Reshaping a minibinder for a fungal PBDC1 homolog

The target, the PBDC1 homolog from Didymosphaeriaceae (possibly just one domain of it): MSLGTQGAIPEGAQDNNPDVEAQWAVQAGKHMETYWNILEKVKGSNLRLTKIDDDIYAHFKKEFPEINVGGKLDQDAMKSKEGKERWRKFIGEYENKIDDYNFGTMLRDSPKAEYGPDTTIMSVRMQFYAVEIARNREGHNDWIYEKAHGN

The starting design, a 63-residue minibinder: QEEEEELEEEIIRLFIKVLRLFFRAQQNDDDDDWEEMQRLLRKLMKLMLEVEEKRRRRRRRRR

In silico complex, binder last:
Amino acid sequence: MSLGTQGAIPEGAQDNNPDVEAQWAVQAGKHMETYWNILEKVKGSNLRLTKIDDDIYAHFKKEFPEINVGGKLDQDAMKSKEGKERWRKFIGEYENKIDDYNFGTMLRDSPKAEYGPDTTIMSVRMQFYAVEIARNREGHNDWIYEKAHGN
Amino acid sequence: QEEEEELEEEIIRLFIKVLRLFFRAQQNDDDDDWEEMQRLLRKLMKLMLEVEEKRRRRRRRRR
Repeated sequence: MSLGTQGAIPEGAQDNNPDVEAQWAVQAGKHMETYWNILEKVKGSNLRLTKIDDDIYAHFKKEFPEINVGGKLDQDAMKSKEGKERWRKFIGEYENKIDDYNFGTMLRDSPKAEYGPDTTIMSVRMQFYAVEIARNREGHNDWIYEKAHGN
Repeated sequence: QEEEEELEEEIIRLFIKVLRLFFRAQQNDDDDDWEEMQRLLRKLMKLMLEVEEKRRRRRRRRR
């Protein structure tokens, strides 16, 4: 999964390396496709995304108690100056714990939707883990498995 | 095939631009970068869905 390990981070660490940028794009698309396929094959409530899902979930609930993972994400909050700083601090805690912690990652804006033009946002991998681990544990993604298996 | 490969190349170019804007928007307070990134992401998702649909049709036809 982490073929372009050094290439997923934005500006400061990014030099003029267009081959790395192409790898980022390919890996982000493959990540989205793979994750959707996994959710169709394994009920989300039974799914583990990292070795430290328990730690990520507890940390997320502590630092972002206002986020309702069962509904649509508040994109205005995420792009705000305060929101960016809060997420930056959250993400930074995983620099030495999760290899792909800062990769650009596609994320559905609601657990009720499939990936699509009106339902997909760009995020950082640790934002994806925080949100999707919670969606999975709280049962919000289970419908994807059930739909793929005849409901 | 050649048409599908051209679409995949366009997808990659667009995706790189989306990622550049996303990370730039993370570093600044300018909503214009965020809005342009979202606009291009919507376009990117449409192209990716188009490619996937073409792949499904090709697999059915064989030859």

The binder lays two helices across the target. The first meets the target helix running through E21, A25 and G29, and reaches toward K84. The second follows the target's loop and strand from Y115 to M122. Every structure and outcome here is computed from modeled complexes, and none is measured.

We need a binder at least as good as the starting design, so does M48K clear that bar? No, it is predicted to fall short. The binder's M48, on the second helix, rests against target M32. Lysine keeps that contact and adds a salt bridge to target E33, but binder L41 loses touch with target M122. The ion pair may not repay the cost of placing a charge beside a nonpolar patch.

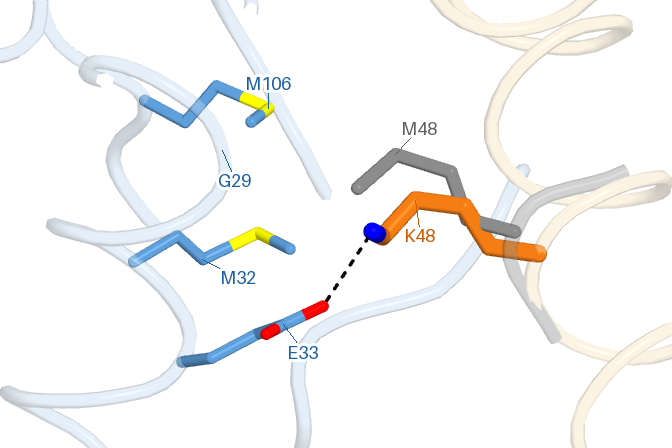
M48K near target M32 and E33, with the old side chain gray, the new one orange and target residues blue. Throughout, dashed lines are the polar contacts of just the one model drawn; the text goes by what most predictions agree on, which may be fewer bonds.

Do F22I, L41N and L49F together improve the fit to the target? No, predicted binding is far worse, and the mutant has no reliable placement. Binder F22 had covered target M122 to V124, L41 had lain along T120 to M122, and L49 had met P117. A smaller side chain and a polar one could both weaken the hold on that strand, though the mutations can't be separated.

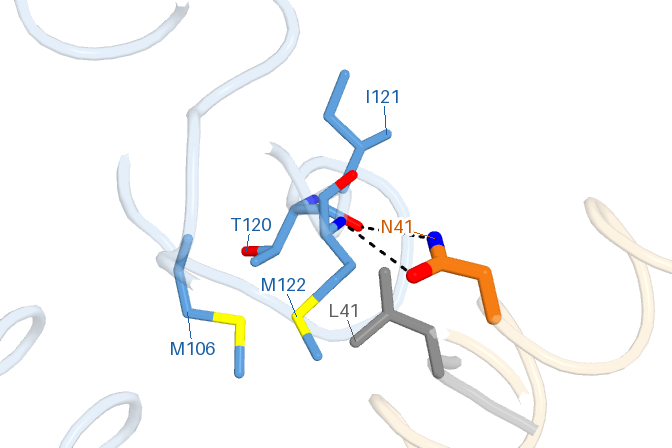
L41N beside target M106, T120, I121 and M122.

Does combining F15V, Q27N and D31Q raise, lower or preserve binding? It lowers it, in the prediction. The binder's F15, on the first helix, spans target A25, A28, G29 and M106, while valine reaches only A25. Neither of the other positions holds the target steadily, before or after. Nearby binder residues shift their contacts, but the lost reach at 15 is the likeliest cause.

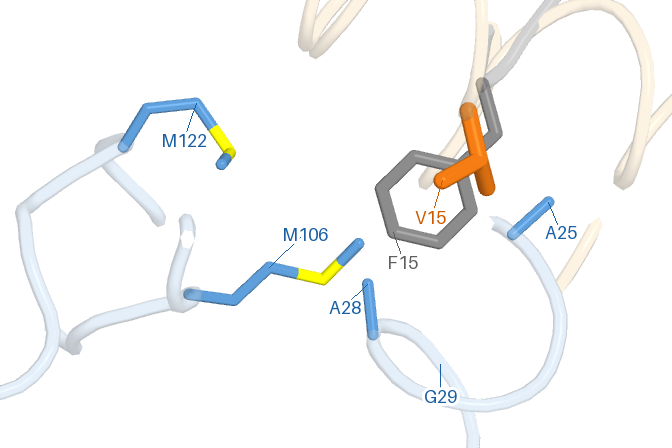
F15V among target A25, A28, G29, M106 and M122.

Weaker or stronger: the binder with D29F, L41M and K46R? Much weaker, as modeled, with no dependable arrangement on the target. Binder D29, in the loop between the helices, had grazed target K81 and K84, while L41 lay on the strand and K46 met P117. Losing an acid near lysines or reshaping position 41 might be responsible.

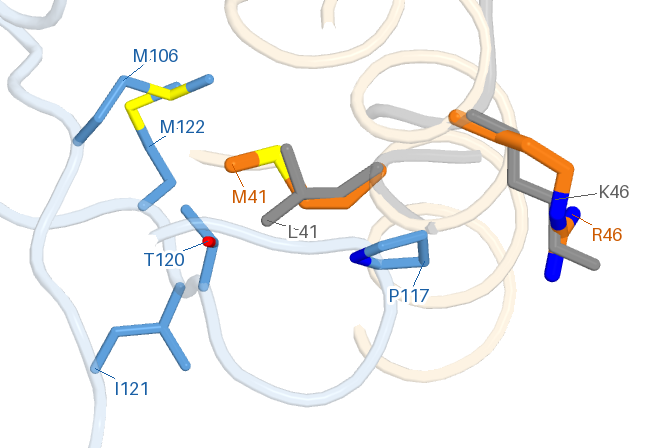
L41M and K46R with target M106, P117 and T120 to M122.

Can a mutant with F15L, A25M and D29P at least equal the starting design? No, it is predicted to fall far short, and its position is uncertain. Leucine offers less surface than the binder's F15 ring, methionine adds bulk where the backbone of binder A25 bonded to target K84, and proline constrains the loop. Any of these could contribute.

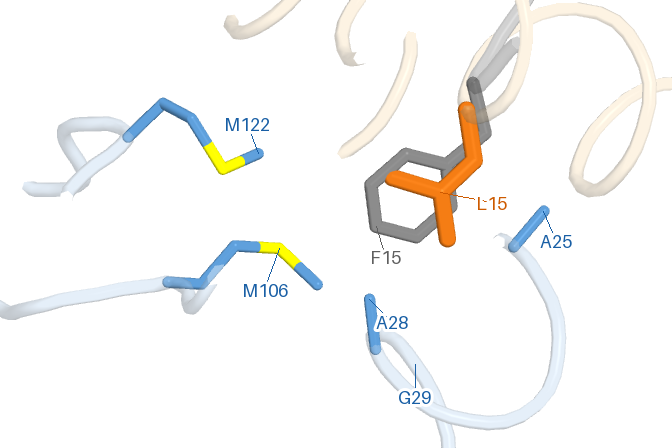
F15L near target A25, A28, G29, M106 and M122.

Do F15L, M45V and M48E make the surfaces more complementary? No, computed binding worsens sharply, leaving no trustworthy complex. Binder M45 had stretched from target M32 to Y115, G116, P117 and T120. This mutant trims both that side chain and F15, and puts an acid at 48 near target E33, so there are several suspects.

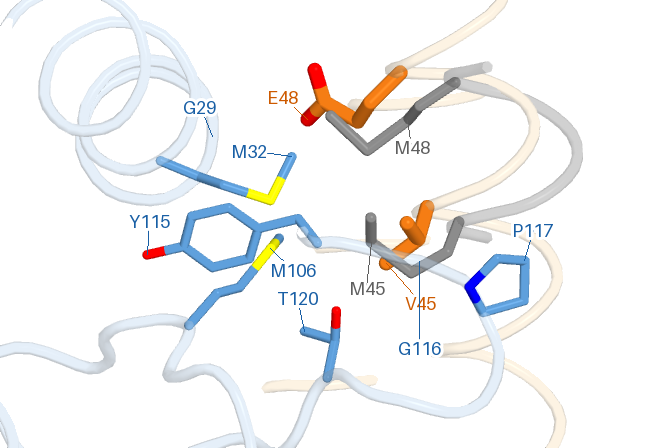
M45V and M48E near target M32, M106, Y115 to P117 and T120.

What does R42E alone do to binding? It lowers predicted binding greatly, and the binder no longer settles convincingly. Its R42, on the second helix, had leaned against target P117 and formed a salt bridge with D118. Glutamate presumably turns that attraction into repulsion.

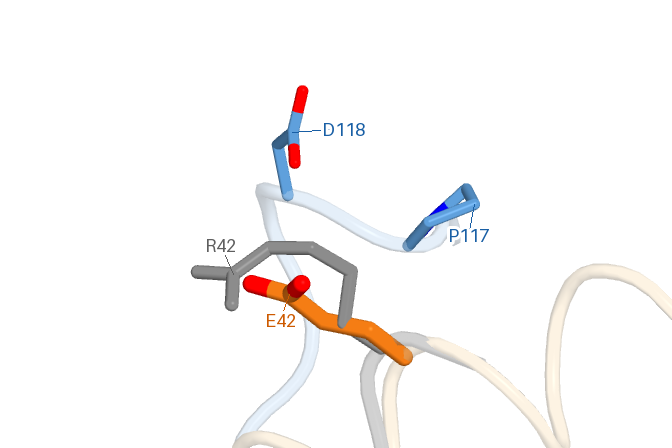
R42E next to target P117 and D118.

Is the binder weaker or stronger with F15Y, L41I and R42E? Far weaker in the model, again without a credible placement. Tyrosine brings a hydroxyl to a largely nonpolar target patch, and isoleucine changes the shape facing the strand. But the charge reversal was enough by itself, so we learn little about either.

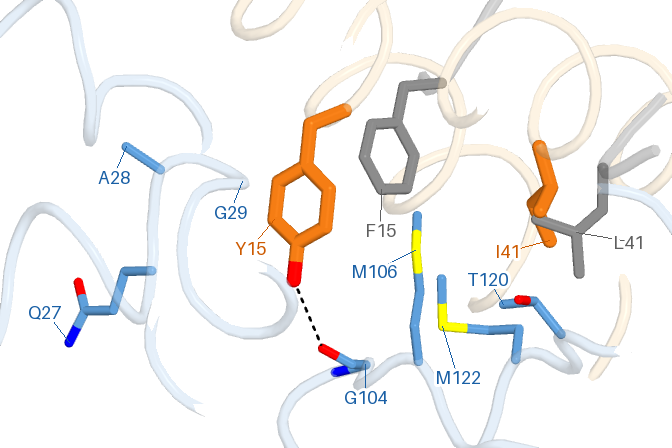
F15Y and L41I near target A28, G29, G104, M106, T120 and M122.

Does F15E meet the standard of the starting design? No, the prediction puts it far below, with the binder's position unresolved. The binder's ring had lain over target A25, A28, G29 and M106, whose side chains offer nothing to balance a charge. Burying glutamate there is probably too costly.

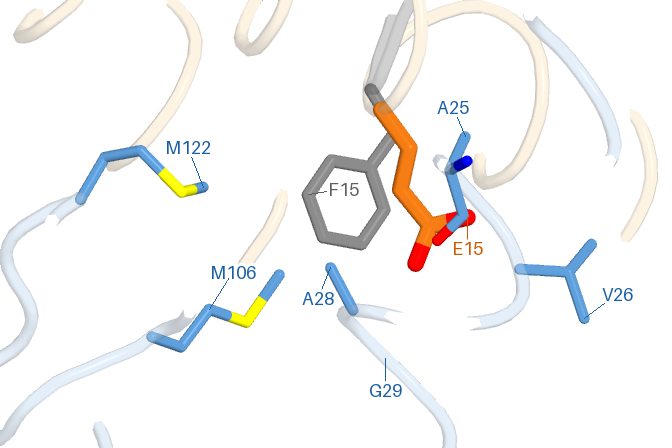
F15E facing target A25, V26, A28, G29, M106 and M122.

Does Q27N on its own improve the interface? Yes, predicted binding improves, and this becomes the best design so far. Neither amide, at the end of the binder's first helix, makes a steady target contact, and binder V18 replaces L19 against target M122. That doesn't really explain the gain. It does suggest that F15V or D31Q caused the loss in the earlier mutant containing Q27N.

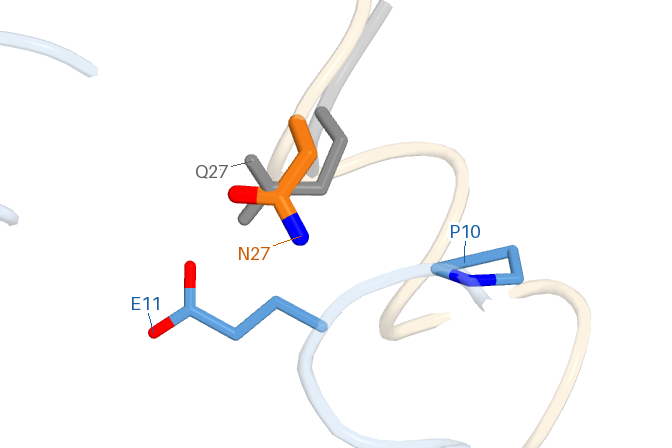
Q27N near target P10 and E11.

With Q27N in place, do F15V, R20K and K46V raise, lower or preserve binding? They lower it a great deal, by prediction. Lysine at binder position 20 keeps the salt bridge to target E21, adds a hydrogen bond to N16 and touches W24. Valine at 46 still meets target P117. Valine at 15 again reaches only target A25, making it the leading suspect, though contacts shift elsewhere too.

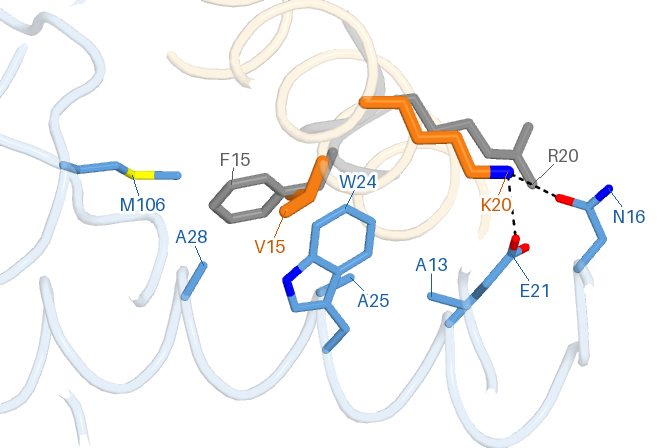
F15V and R20K with target N16, E21, W24, A25, A28 and M106.

Weaker or stronger: the binder with Q26E? Weaker, as computed. Position 26, late in the binder's first helix, keeps its backbone hydrogen bond to target R88, and binder D29 gains a salt bridge to target K84. Those contacts don't account for the decline.

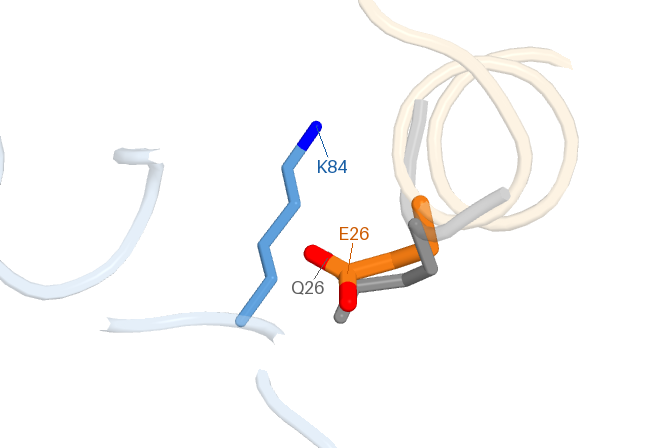
Q26E beside target K84.

Is a mutant with F15M, I16M and Q26W at least as good as the best design so far? Yes, it is predicted to surpass it, and all three mutations carry forward. Binder M15 gives up target G29 but keeps A25, A28 and M106, and M16 touches E21 and A22 as isoleucine did. Binder W26 retains the backbone bond to target R88, adds one to K84, and nestles against K84, W87, I91, V124 and Q127. A broad ring suits this partly nonpolar surface and plausibly drives the gain, although it is never tested alone.

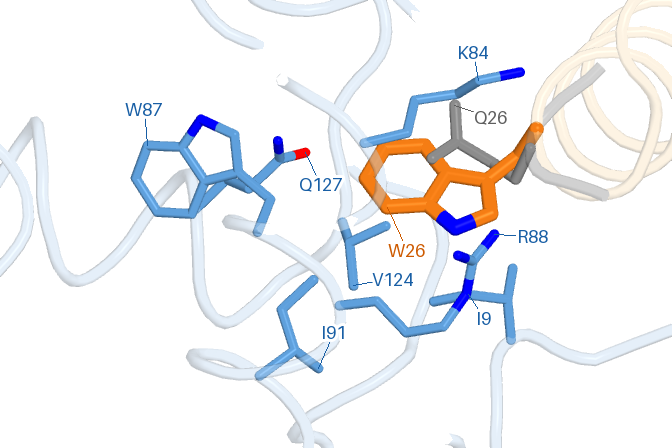
Q26W among target I9, K84, W87, R88, I91, V124 and Q127.

Does M48F improve complementarity? No, predicted binding is about unchanged, so methionine stays. The binder's new ring keeps target M32 and also reaches G29 and M106. Taken with the lysine result, this suggests that nonpolar character matters more here than extra coverage.

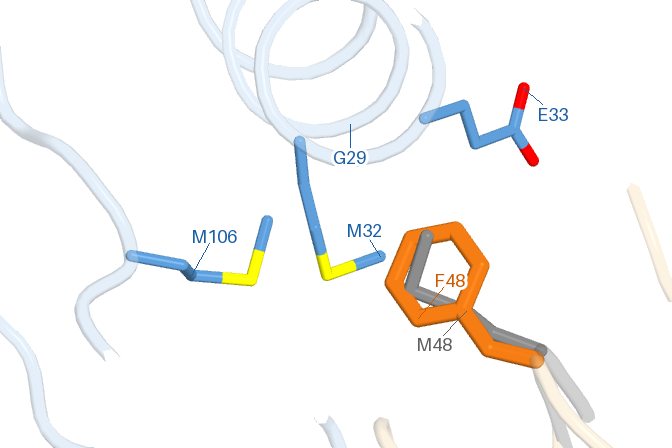
M48F near target G29, M32, E33 and M106.

Does A25T raise, lower or preserve binding? It roughly preserves it in the model, and is not adopted. This binder position bonds to target K84 through its backbone, which threonine can do just as alanine does.

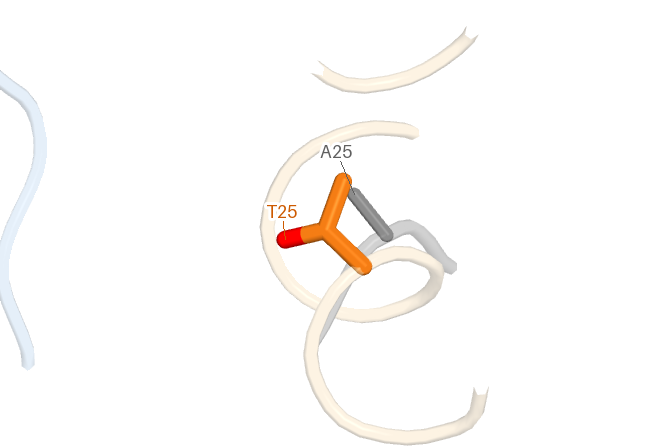
A25T on the binder, with no target residue close enough to be drawn.

Weaker or stronger: the binder with Q38K? Neither, as predicted, so glutamine remains. The binder's Q38, on the second helix, only brushes target Q75, I121 and M122, and lysine finds no lasting partner. There seems to be little to lose here.

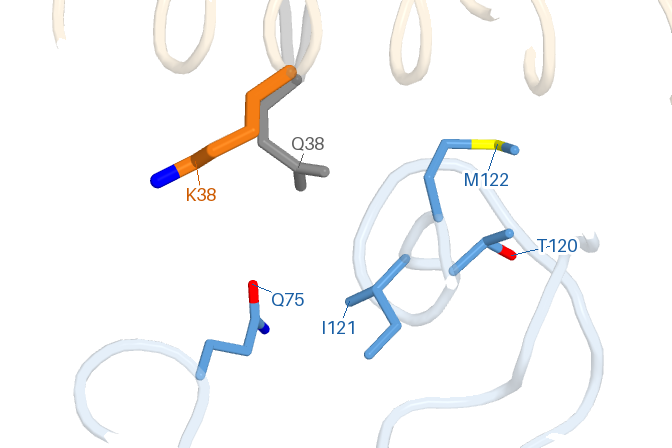
Q38K near target Q75 and T120 to M122.

Does W34Y hold its own against the best design so far? Yes, it about matches it in the prediction, without replacing it. Early in the binder's second helix, either ring lies against target K79. The smaller aromatic apparently covers the lysine's hydrocarbon stem well enough.

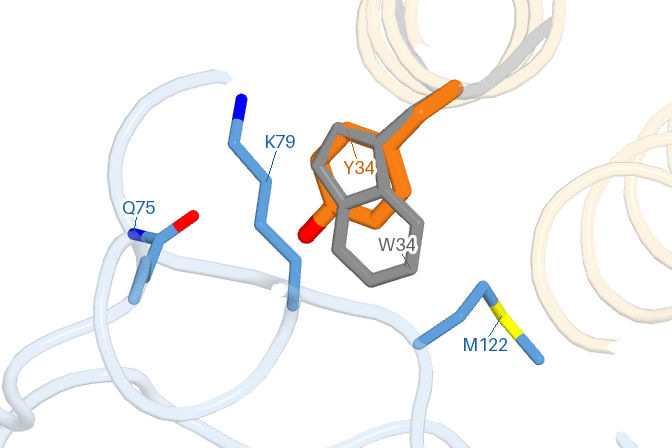
W34Y with target Q75, K79 and M122.

Does K46E improve the fit? No, computed binding stays about level, and lysine is kept. Both binder side chains touch target P117, and binder N27 gains hydrogen bonds to target S2 and the backbone of L3. This charge reversal is probably tolerated because K46, unlike R42, has no salt bridge to lose.

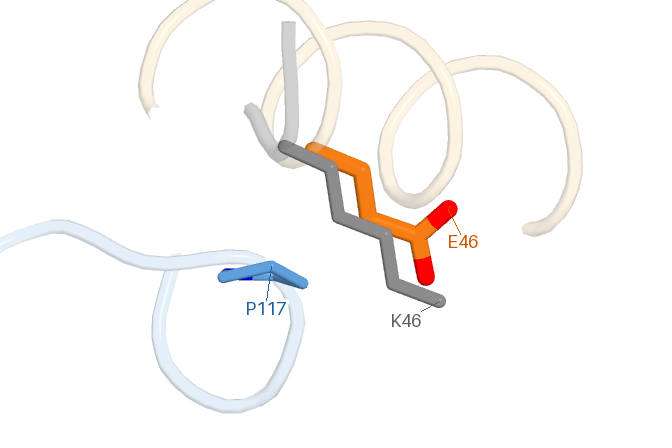
K46E beside target P117.

Do M16I, R42K and M45V together raise, lower or preserve binding? They are predicted to roughly preserve it, and are not carried forward. Binder I16 keeps target E21 but loses A22, and K42 maintains both the P117 contact and the D118 salt bridge. Binder V45 gives up target M32 and Y115 while holding G116, P117 and T120. In possible compensation, binder M48 spreads onto target G29 and M106, and binder R55 pairs with target E33.

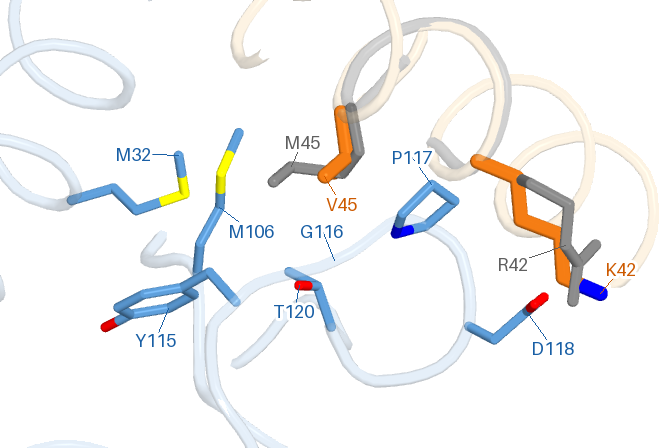
M45V and R42K near target M32, M106, Y115 to D118 and T120.

The best design overall carries F15M, I16M, Q26W and Q27N. It is predicted to bind far better than the starting design, with a confidently modeled interface.

Its sequence: QEEEEELEEEIIRLMMKVLRLFFRAWNNDDDDDWEEMQRLLRKLMKLMLEVEEKRRRRRRRRR

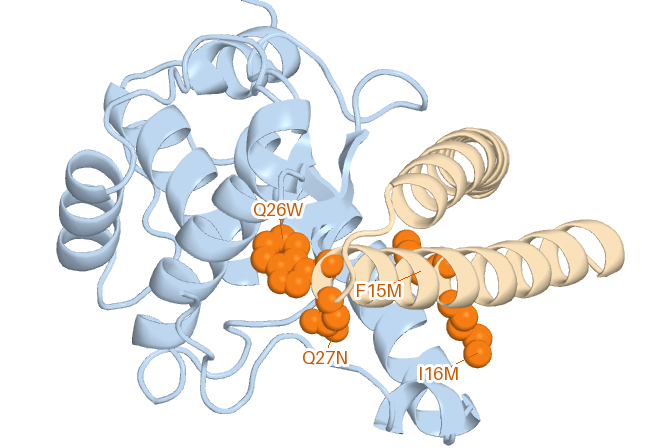
The whole final complex, with the target pale blue, the binder pale orange and the side chains that differ from the start as orange spheres.

So what does this target want? The predictions favor a long or broad nonpolar side chain, methionine or phenylalanine, at binder position 15, covering target A25, A28 and M106. Glutamate there is strongly disfavored, and valine, leucine and tyrosine appear only in combinations that fare worse. They favor a positive charge at binder position 42, facing target D118, and a nonpolar residue at 48, against target M32. The best design also has tryptophan at 26, against target W87, I91 and V124, and asparagine at 27, whose benefit is unexplained.

Binder F22 and L41 cover the strand around target M122 and are sensible to keep, though neither is tested alone. Binder position 20 pairs a positive charge with target E21, and 45 supplies nonpolar contact around target P117. Binder positions 25, 34, 38 and 46 tolerate the single mutations tried. The predictions argue against acids at 15, 26 and 42, and against trading the nonpolar side chain at 48 for a charged one, even when that buys a salt bridge.